A nanobody against a Bacillaceae transmembrane secretion effector

A tyrosine, set beside a lysine in a loop, marked the site examined here on a transmembrane secretion effector from Bacillaceae. Nearby lay a helical surface of charged and small side chains, followed by a glycine-rich loop.

Target sequence: MTQALDVFIEYKIHEKYVKPYEESMKKIKERVQEVGASDFEWYEAADQPNLYVEMFKVKDYAAYEKIKSLRQDESESLTKDFAAYVAGGSSKVHCWAFKRKMI

Starting nanobody sequence: EVKLVESGGGLVQPGGSLRLSCAASGFIEGLTVMGWYRQTPGKQRDLVADIFSSGVTVYGDSVKGRFTISRDNTKNTVYLQMNSLKPEDTAVYYCAARRPGRGSDTYWGQGTQVTVSS

Predicted structure:
């Protein structure tokens, strides 16, 4: 039995690239959904300029690792541009997967 | 180990046009962003235009609608078409190329002077 995971991806965007970054998000969402993401949500931080968070669910750890690898794979045009939008580059794209706890 | 060679600068009258070229050679794999920056004495380099390998472009506010950046991926060359030039556009123009993720992977050309005067 595999456990569904909640995934968070956090990064800052160079101020000069915010517009093309935001325009790219529809394609980013579609790409991660093709690999297994569901319930995709996208946020800008209320108290830190140009900080963004993506949140979504995956069915298991293998799907998470595939999406993480995809988001950091600079051989693809979409992810190449994304890495260039990110302040500090791809090493500053922080990914976590969490098991939901019940209260 | 990336070499950037600019050409096309010069003296032009207000309202005129120039086309800058920048050819990249050496270890060019992973150079996702190429572009142009300009600098006047005593000031920092300002973004003029960036172009991504995908064709996405970003322009500085003062040049939007007048300047067009383009890229020939087969020649690893980026161009800046500058139309409707103003005296305020007078500066040294630098070609820049970047690999995402590391600041040490930003490369600069030697610069080419553009002078707009009557």

Residues are numbered sequentially along each chain, without an antibody numbering scheme. Every change was made in the nanobody, and each variant was compared with its parent, the best design up to that point. The structures and binding effects, however plausible, were all computed rather than measured.

The first variant, Asp50Asn/Arg98Asn, was predicted to be a poorer binder than the parent. It replaced charged side chains in CDR2 and CDR3 with neutral amides. Neither it nor the starting design could be placed reliably on the target, so contacts offered no explanation.

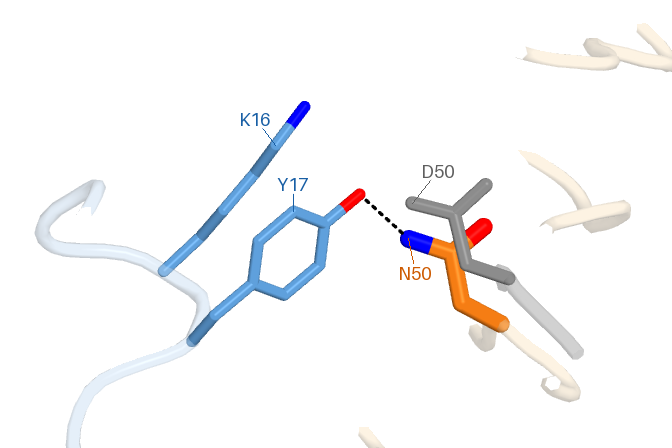
Asp50Asn is shown near target Lys16 and Tyr17, with the old side chain gray, the new one orange and the target residues blue. In every panel, a dashed line is a polar contact in that particular model; some don't hold up in repeat predictions, and the text doesn't count them.

When Arg98Met was put into CDR3, predicted affinity rose. The nanobody now took up a defined position, with Met98 resting against target Ala84. An alanine offers only a methyl group, which probably suited a nonpolar neighbor better than a charged arginine. This variant became the parent.

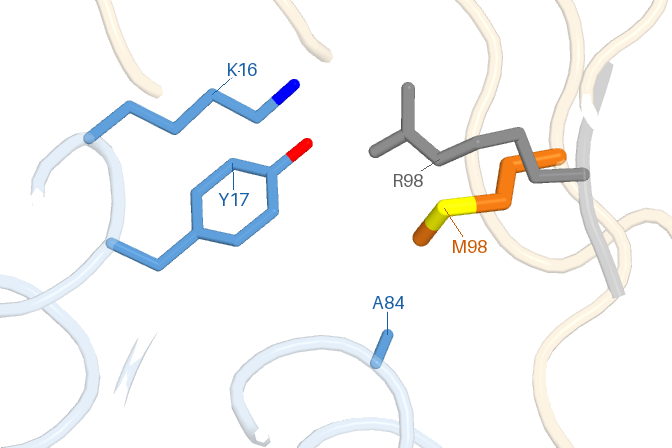
Arg98Met is shown with target Lys16, Tyr17 and Ala84.

After Ser54Asn/Gly103Arg, modelled binding remained comparable. In CDR2, asparagine preserved the hydrogen bond from serine to target Asp81, while in CDR3 arginine only grazed target Gly88, as glycine had. Binder Gly101 and Arg102 gained backbone hydrogen bonds to target Ser90 and Ser91, but binder Phe52 lost its packing on target Ala84. Gains and losses may have offset each other, and the parent was kept.

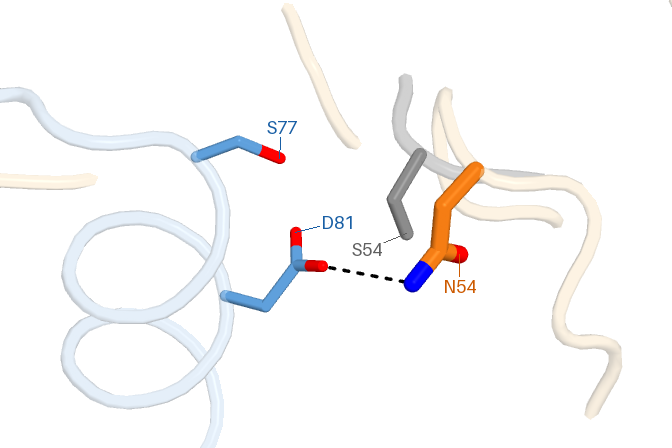
Ser54Asn is shown with target Ser77 and Asp81.

Relative to the parent, Ser53Glu/Ser104Asp was predicted to bind better. Both serines had scarcely reached the target. Glu53, in CDR2, now formed a salt bridge with target Lys80, and Asp104, in CDR3, accepted a hydrogen bond from the backbone of target Gly89. Either carboxylate could have supplied the gain, and both were carried forward.

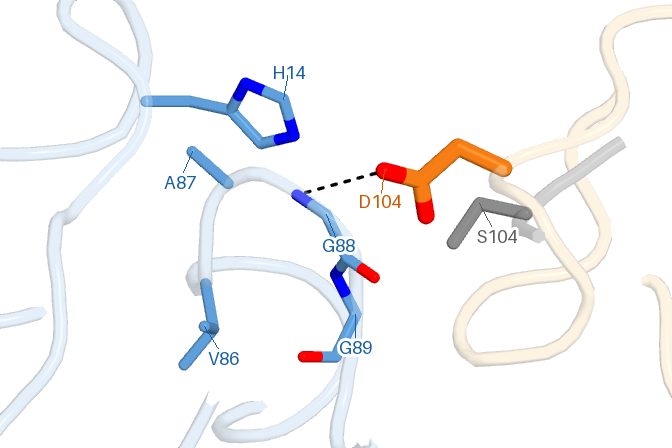
Ser104Asp is shown with target His14 and the stretch from Val86 to Gly89.

With Asp50Glu/Ser54Tyr, both in CDR2, computed binding worsened sharply. In the parent, Asp50 formed a salt bridge with target Lys16 and both hydrogen-bonded to and packed against target Tyr17, while Ser54 bonded to target Asp81. The variant had no dependable placement. Larger side chains may have fitted these polar contacts badly, although the two effects could not be separated.

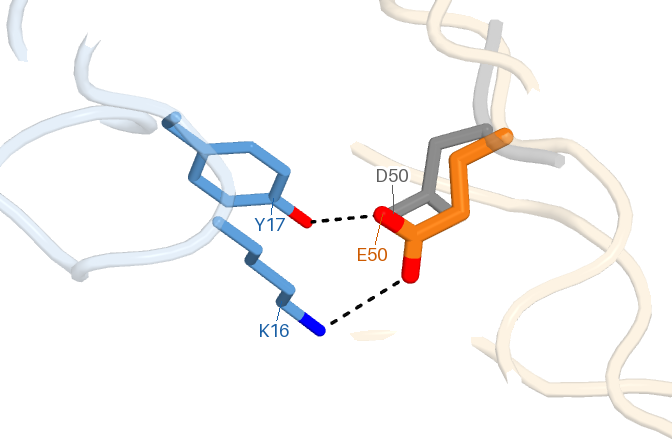
Asp50Glu is shown with target Lys16 and Tyr17.

Glu53Thr gave a binder predicted to be on par with the parent. The shorter, neutral threonine gave up the salt bridge and only brushed target Lys80, and framework Leu47 lost its packing on target Lys16. The bridge therefore seemed to be worth little, as is common for exposed ion pairs, which pointed to Asp104 as the likelier source of the earlier gain. Glu53 was retained.

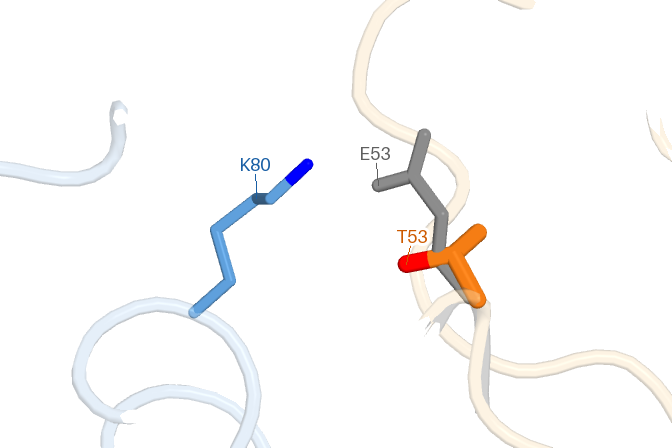
Glu53Thr is shown with target Lys80.

When Gly101Asn was introduced into CDR3, predicted affinity held. Glycine had made glancing contact with target Gly89 and Ser90, and asparagine did no more with target Glu74 and Ser90. A new hydrogen bond from binder Asp104 to target His14 brought no evident benefit, and the change was not kept.

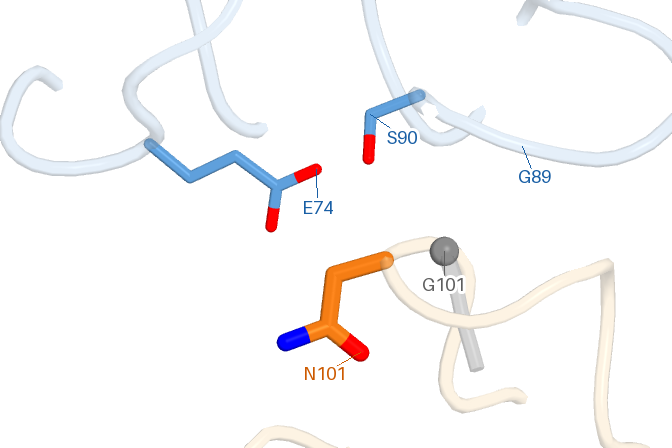
Gly101Asn is shown with target Glu74, Gly89 and Ser90.

Modelled binding after Ser54Phe/Asp104Asn deteriorated. Phe54 lay against target Ser77 in place of the hydrogen bond to target Asp81, and binder Glu53 lost its salt bridge. Asn104 exchanged the bond to target Gly89 for packing there and for hydrogen bonds to the backbone of target Ala83 and Val86. The CDR3 backbone also gained bonds to target Ser90 and Ser91. These additions apparently failed to repay the losses in CDR2, the removal of the charge at 104, or both.

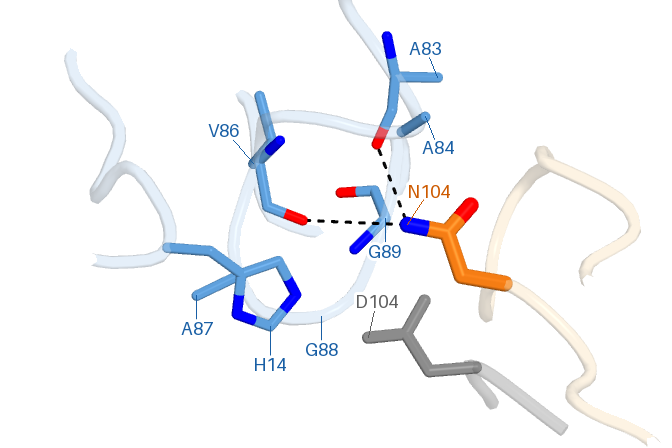
Asp104Asn is shown with target residues including Ala83, Val86 and Gly89.

Compared with the parent, Ser54Ala/Met98Tyr was expected to bind far worse. Alanine lacked the hydroxyl that had bonded to target Asp81. At binder position 98, methionine only skimmed target Tyr17 in this parent, and tyrosine did the same. The missing hydrogen bond was the visible loss, but a cost from the tyrosine could not be excluded.

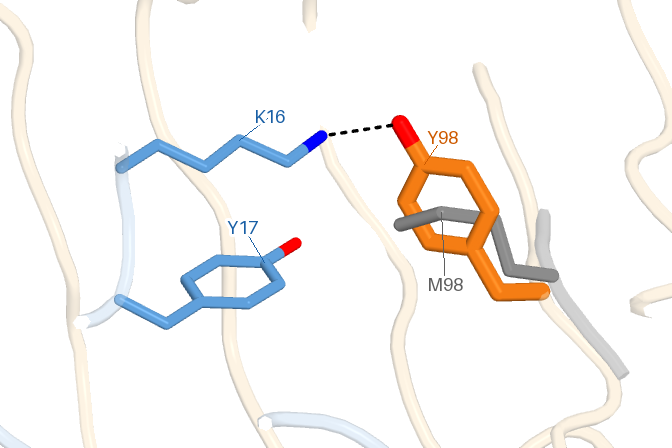
Met98Tyr is shown with target Lys16 and Tyr17.

The predicted consequence of Phe52Asn/Val58Tyr was much weaker binding. In the parent's CDR2, Phe52 nestled among target Tyr17, Asp81, Ala84 and Tyr85, spanning loop and helix, while Val58 lay against target Tyr17 and Pro20. The variant could not be positioned with confidence. Replacing the ring with a small amide probably removed important nonpolar contact, and tyrosine at 58 may have added crowding.

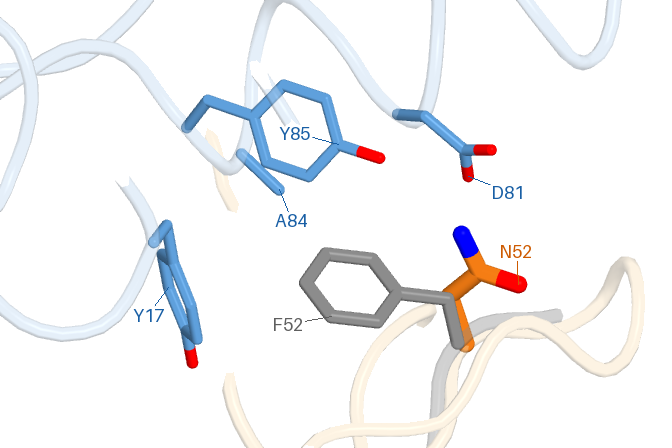
Phe52Asn is overlaid on the parent's pose, with target Tyr17, Asp81, Ala84 and Tyr85.

Leu31Ile/Glu53Thr yielded a binder computed to be about equal to the parent. Neither leucine nor isoleucine at CDR1 position 31 made lasting contact with the target. Thr53 again surrendered the salt bridge to target Lys80, while binder Asp104 gained a hydrogen bond to target His14. Neither change was carried forward.

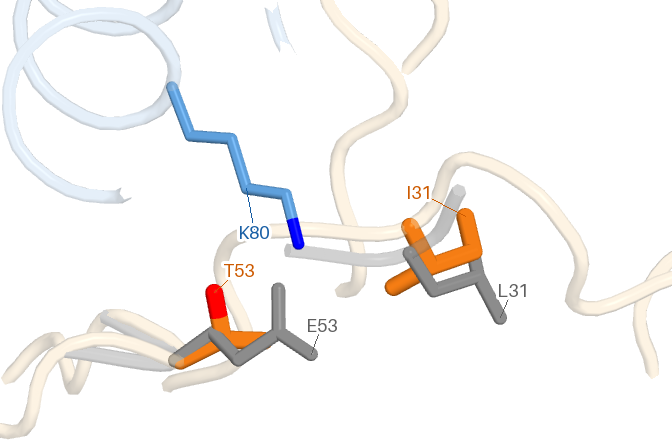
Leu31Ile/Glu53Thr is shown with target Lys80.

When Thr32Val/Met98Phe was put into the binder, predicted affinity rose. In CDR1, exchanging the threonine hydroxyl for a methyl turned a marginal contact with target Lys80 into packing, plausibly along the hydrocarbon part of the lysine. In CDR3, Phe98 settled against target Ala84, whereas methionine had only skimmed target Tyr17. Both changes added nonpolar contact with the helix, so neither could take sole credit. This variant became the parent.

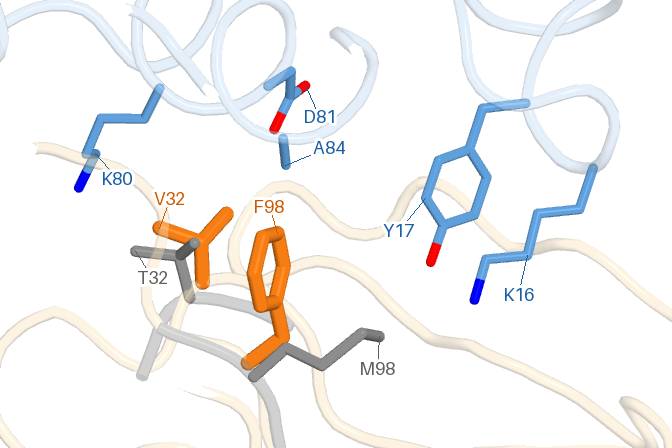
Thr32Val/Met98Phe is shown with target Lys16, Tyr17, Lys80, Asp81 and Ala84.

Following Glu29Ser/Phe52Leu, modelled binding declined. CDR1 position 29 had no persistent contact before or after. Leu52 still reached target Asp81 and Tyr85 but lost the ring's packing against Tyr17 and Ala84, and binder Val58 came away from target Pro20. The contacts implicated the smaller side chain at 52.

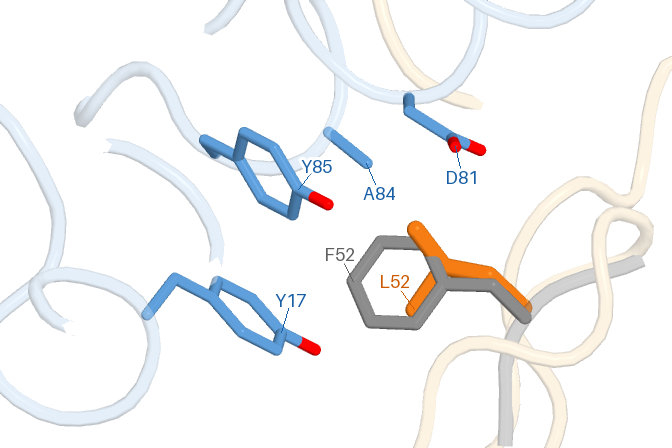
Phe52Leu is shown with target Tyr17, Asp81, Ala84 and Tyr85.

Relative to the parent, Phe52Ile was predicted to bind far worse. Isoleucine kept contact with target Tyr17 and Tyr85 but no longer packed against Asp81 or Ala84. The disturbance spread, as binder Asp50, Val58 and Phe98 lost their packing on target Tyr17, Pro20 and Ala84, respectively. The flat ring appeared to seat its neighbors in a way that a branched aliphatic side chain could not.

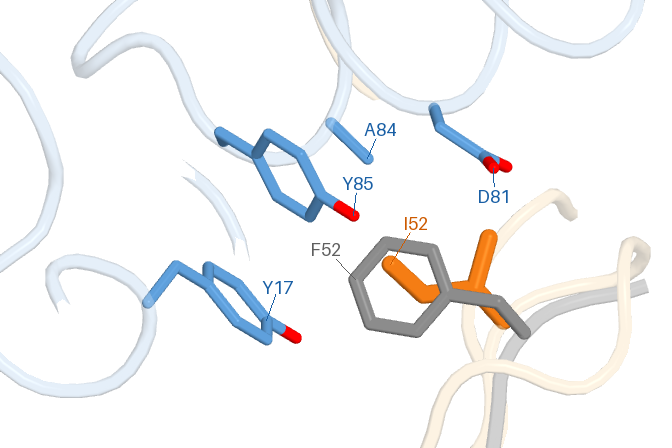
Phe52Ile is shown with target Tyr17, Asp81, Ala84 and Tyr85.

With Glu29Ser alone, computed binding held. Neither side chain engaged the target steadily, and the parent was kept. This result indicated that the decline with Glu29Ser/Phe52Leu had come from the leucine.

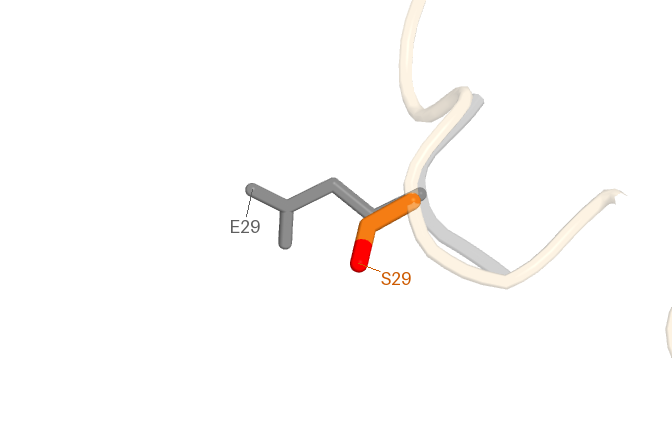
Glu29Ser is shown with no target residue near enough to be drawn.

Phe52Tyr/Asp104Glu was predicted to make a much poorer binder. The parent had Phe52 packed between target loop and helix, and Asp104 lying against target Gly88 while bonding to the backbone of Gly89. The variant found no reliable binding position. An added hydroxyl or an added methylene may have been too much for these close contacts, conservative though each change looked.

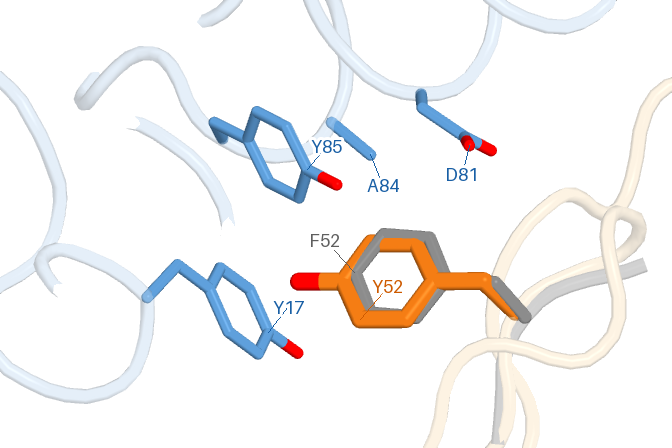
Phe52Tyr is overlaid on the parent's pose, with target Tyr17, Asp81, Ala84 and Tyr85.

When Ser54His was introduced, predicted affinity fell steeply. Histidine leaned on target Ser77 instead of bonding to Asp81. Binder Val32 also lost its packing on target Lys80, and binder Lys64 came near the like charge of target Lys19. As a single change, this variant showed that position 54 was sensitive in itself, probably because a ring could not fit where the serine made its hydrogen bond.

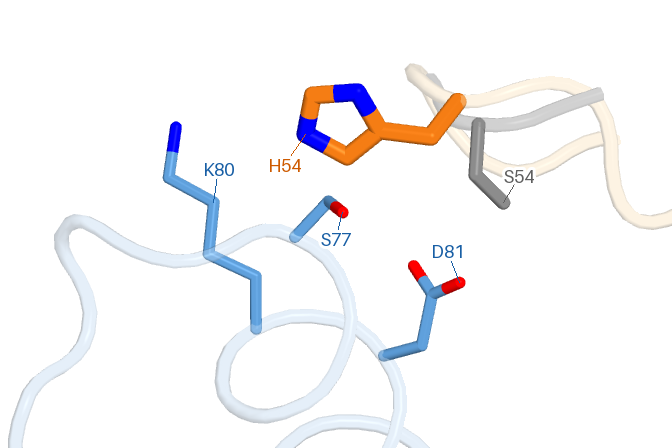
Ser54His is shown with target Ser77, Lys80 and Asp81.

Modelled binding after Val32Thr/Glu53Thr deteriorated. Thr32 still lay against target Lys80, but the salt bridge from position 53 was gone, as was the bond from binder Asp104 to target Gly89. Binder Lys64 again approached target Lys19. Since Glu53Thr had been harmless in the previous parent, the polar hydroxyl at 32 was the likelier cause, though the changes may have acted together.

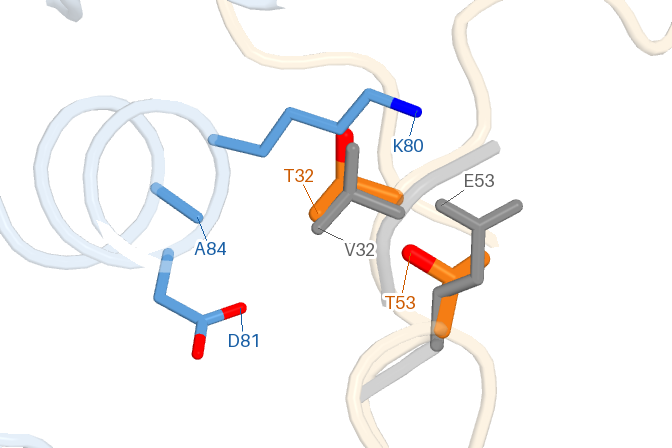
Val32Thr/Glu53Thr is shown with target Lys80, Asp81 and Ala84.

Against the parent, Glu53Gln/Ser54Thr was expected to bind far worse. Glutamine lost the salt bridge and hardly reached target Lys80. Threonine kept the hydrogen bond to target Asp81 and added packing on Ser77 and Asp81, while binder Val32 gained contact with target Ala84. These contacts did not explain so large a fall, although the extra methyl at 54 may have strained the fit.

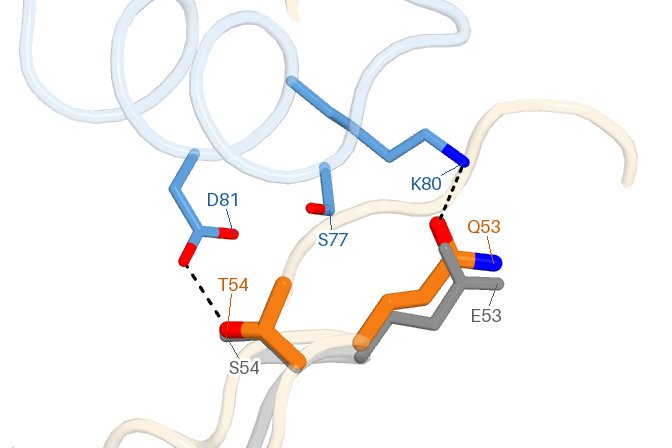
Glu53Gln/Ser54Thr is shown with target Ser77, Lys80 and Asp81.

The best design overall was thus the parent established by Thr32Val/Met98Phe, which differed from the start by Thr32Val/Ser53Glu/Arg98Phe/Ser104Asp. It was predicted to bind far better than the starting nanobody, and its interface was modelled with moderate confidence.

Final nanobody sequence: EVKLVESGGGLVQPGGSLRLSCAASGFIEGLVVMGWYRQTPGKQRDLVADIFESGVTVYGDSVKGRFTISRDNTKNTVYLQMNSLKPEDTAVYYCAAFRPGRGDDTYWGQGTQVTVSS

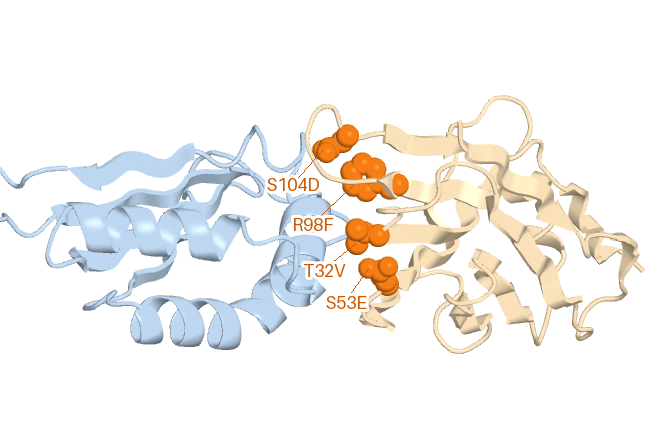
The whole final complex is shown with the target pale blue, the binder pale orange and the side chains that differ from the start as orange spheres.

The predictions favored an interface centered on CDR2, with phenylalanine at binder position 52 packed among target Tyr17, Asp81, Ala84 and Tyr85. Leucine and isoleucine were poorer there, and the double changes containing asparagine or tyrosine fared very badly. Beside it, binder Asp50 engaged target Lys16 and Tyr17, and binder Val58 covered target Tyr17 and Pro20. Both seemed worth preserving, though neither was changed alone. Framework Tyr37 and Leu47 also met target Lys16 but were never varied. At binder position 54, the predictions favored a small hydrogen-bonding partner for target Asp81, either serine or asparagine. Every variant with a ring, alanine or threonine there was predicted to bind less well.

Around this core, the models preferred nonpolar side chains against the target helix, with binder Val32 on Lys80, Phe98 on Ala84 and the unvaried Pro100 on Ala83 and Ala84. They also favored aspartate at 104, facing the backbone of the target's glycine-rich loop. The salt bridge from binder Glu53 appeared dispensable, and positions 29, 31, 101 and 103 tolerated the changes tried. What the predictions chiefly discouraged was arginine at 98, bulk at 54 and loss of the plain phenyl ring at 52.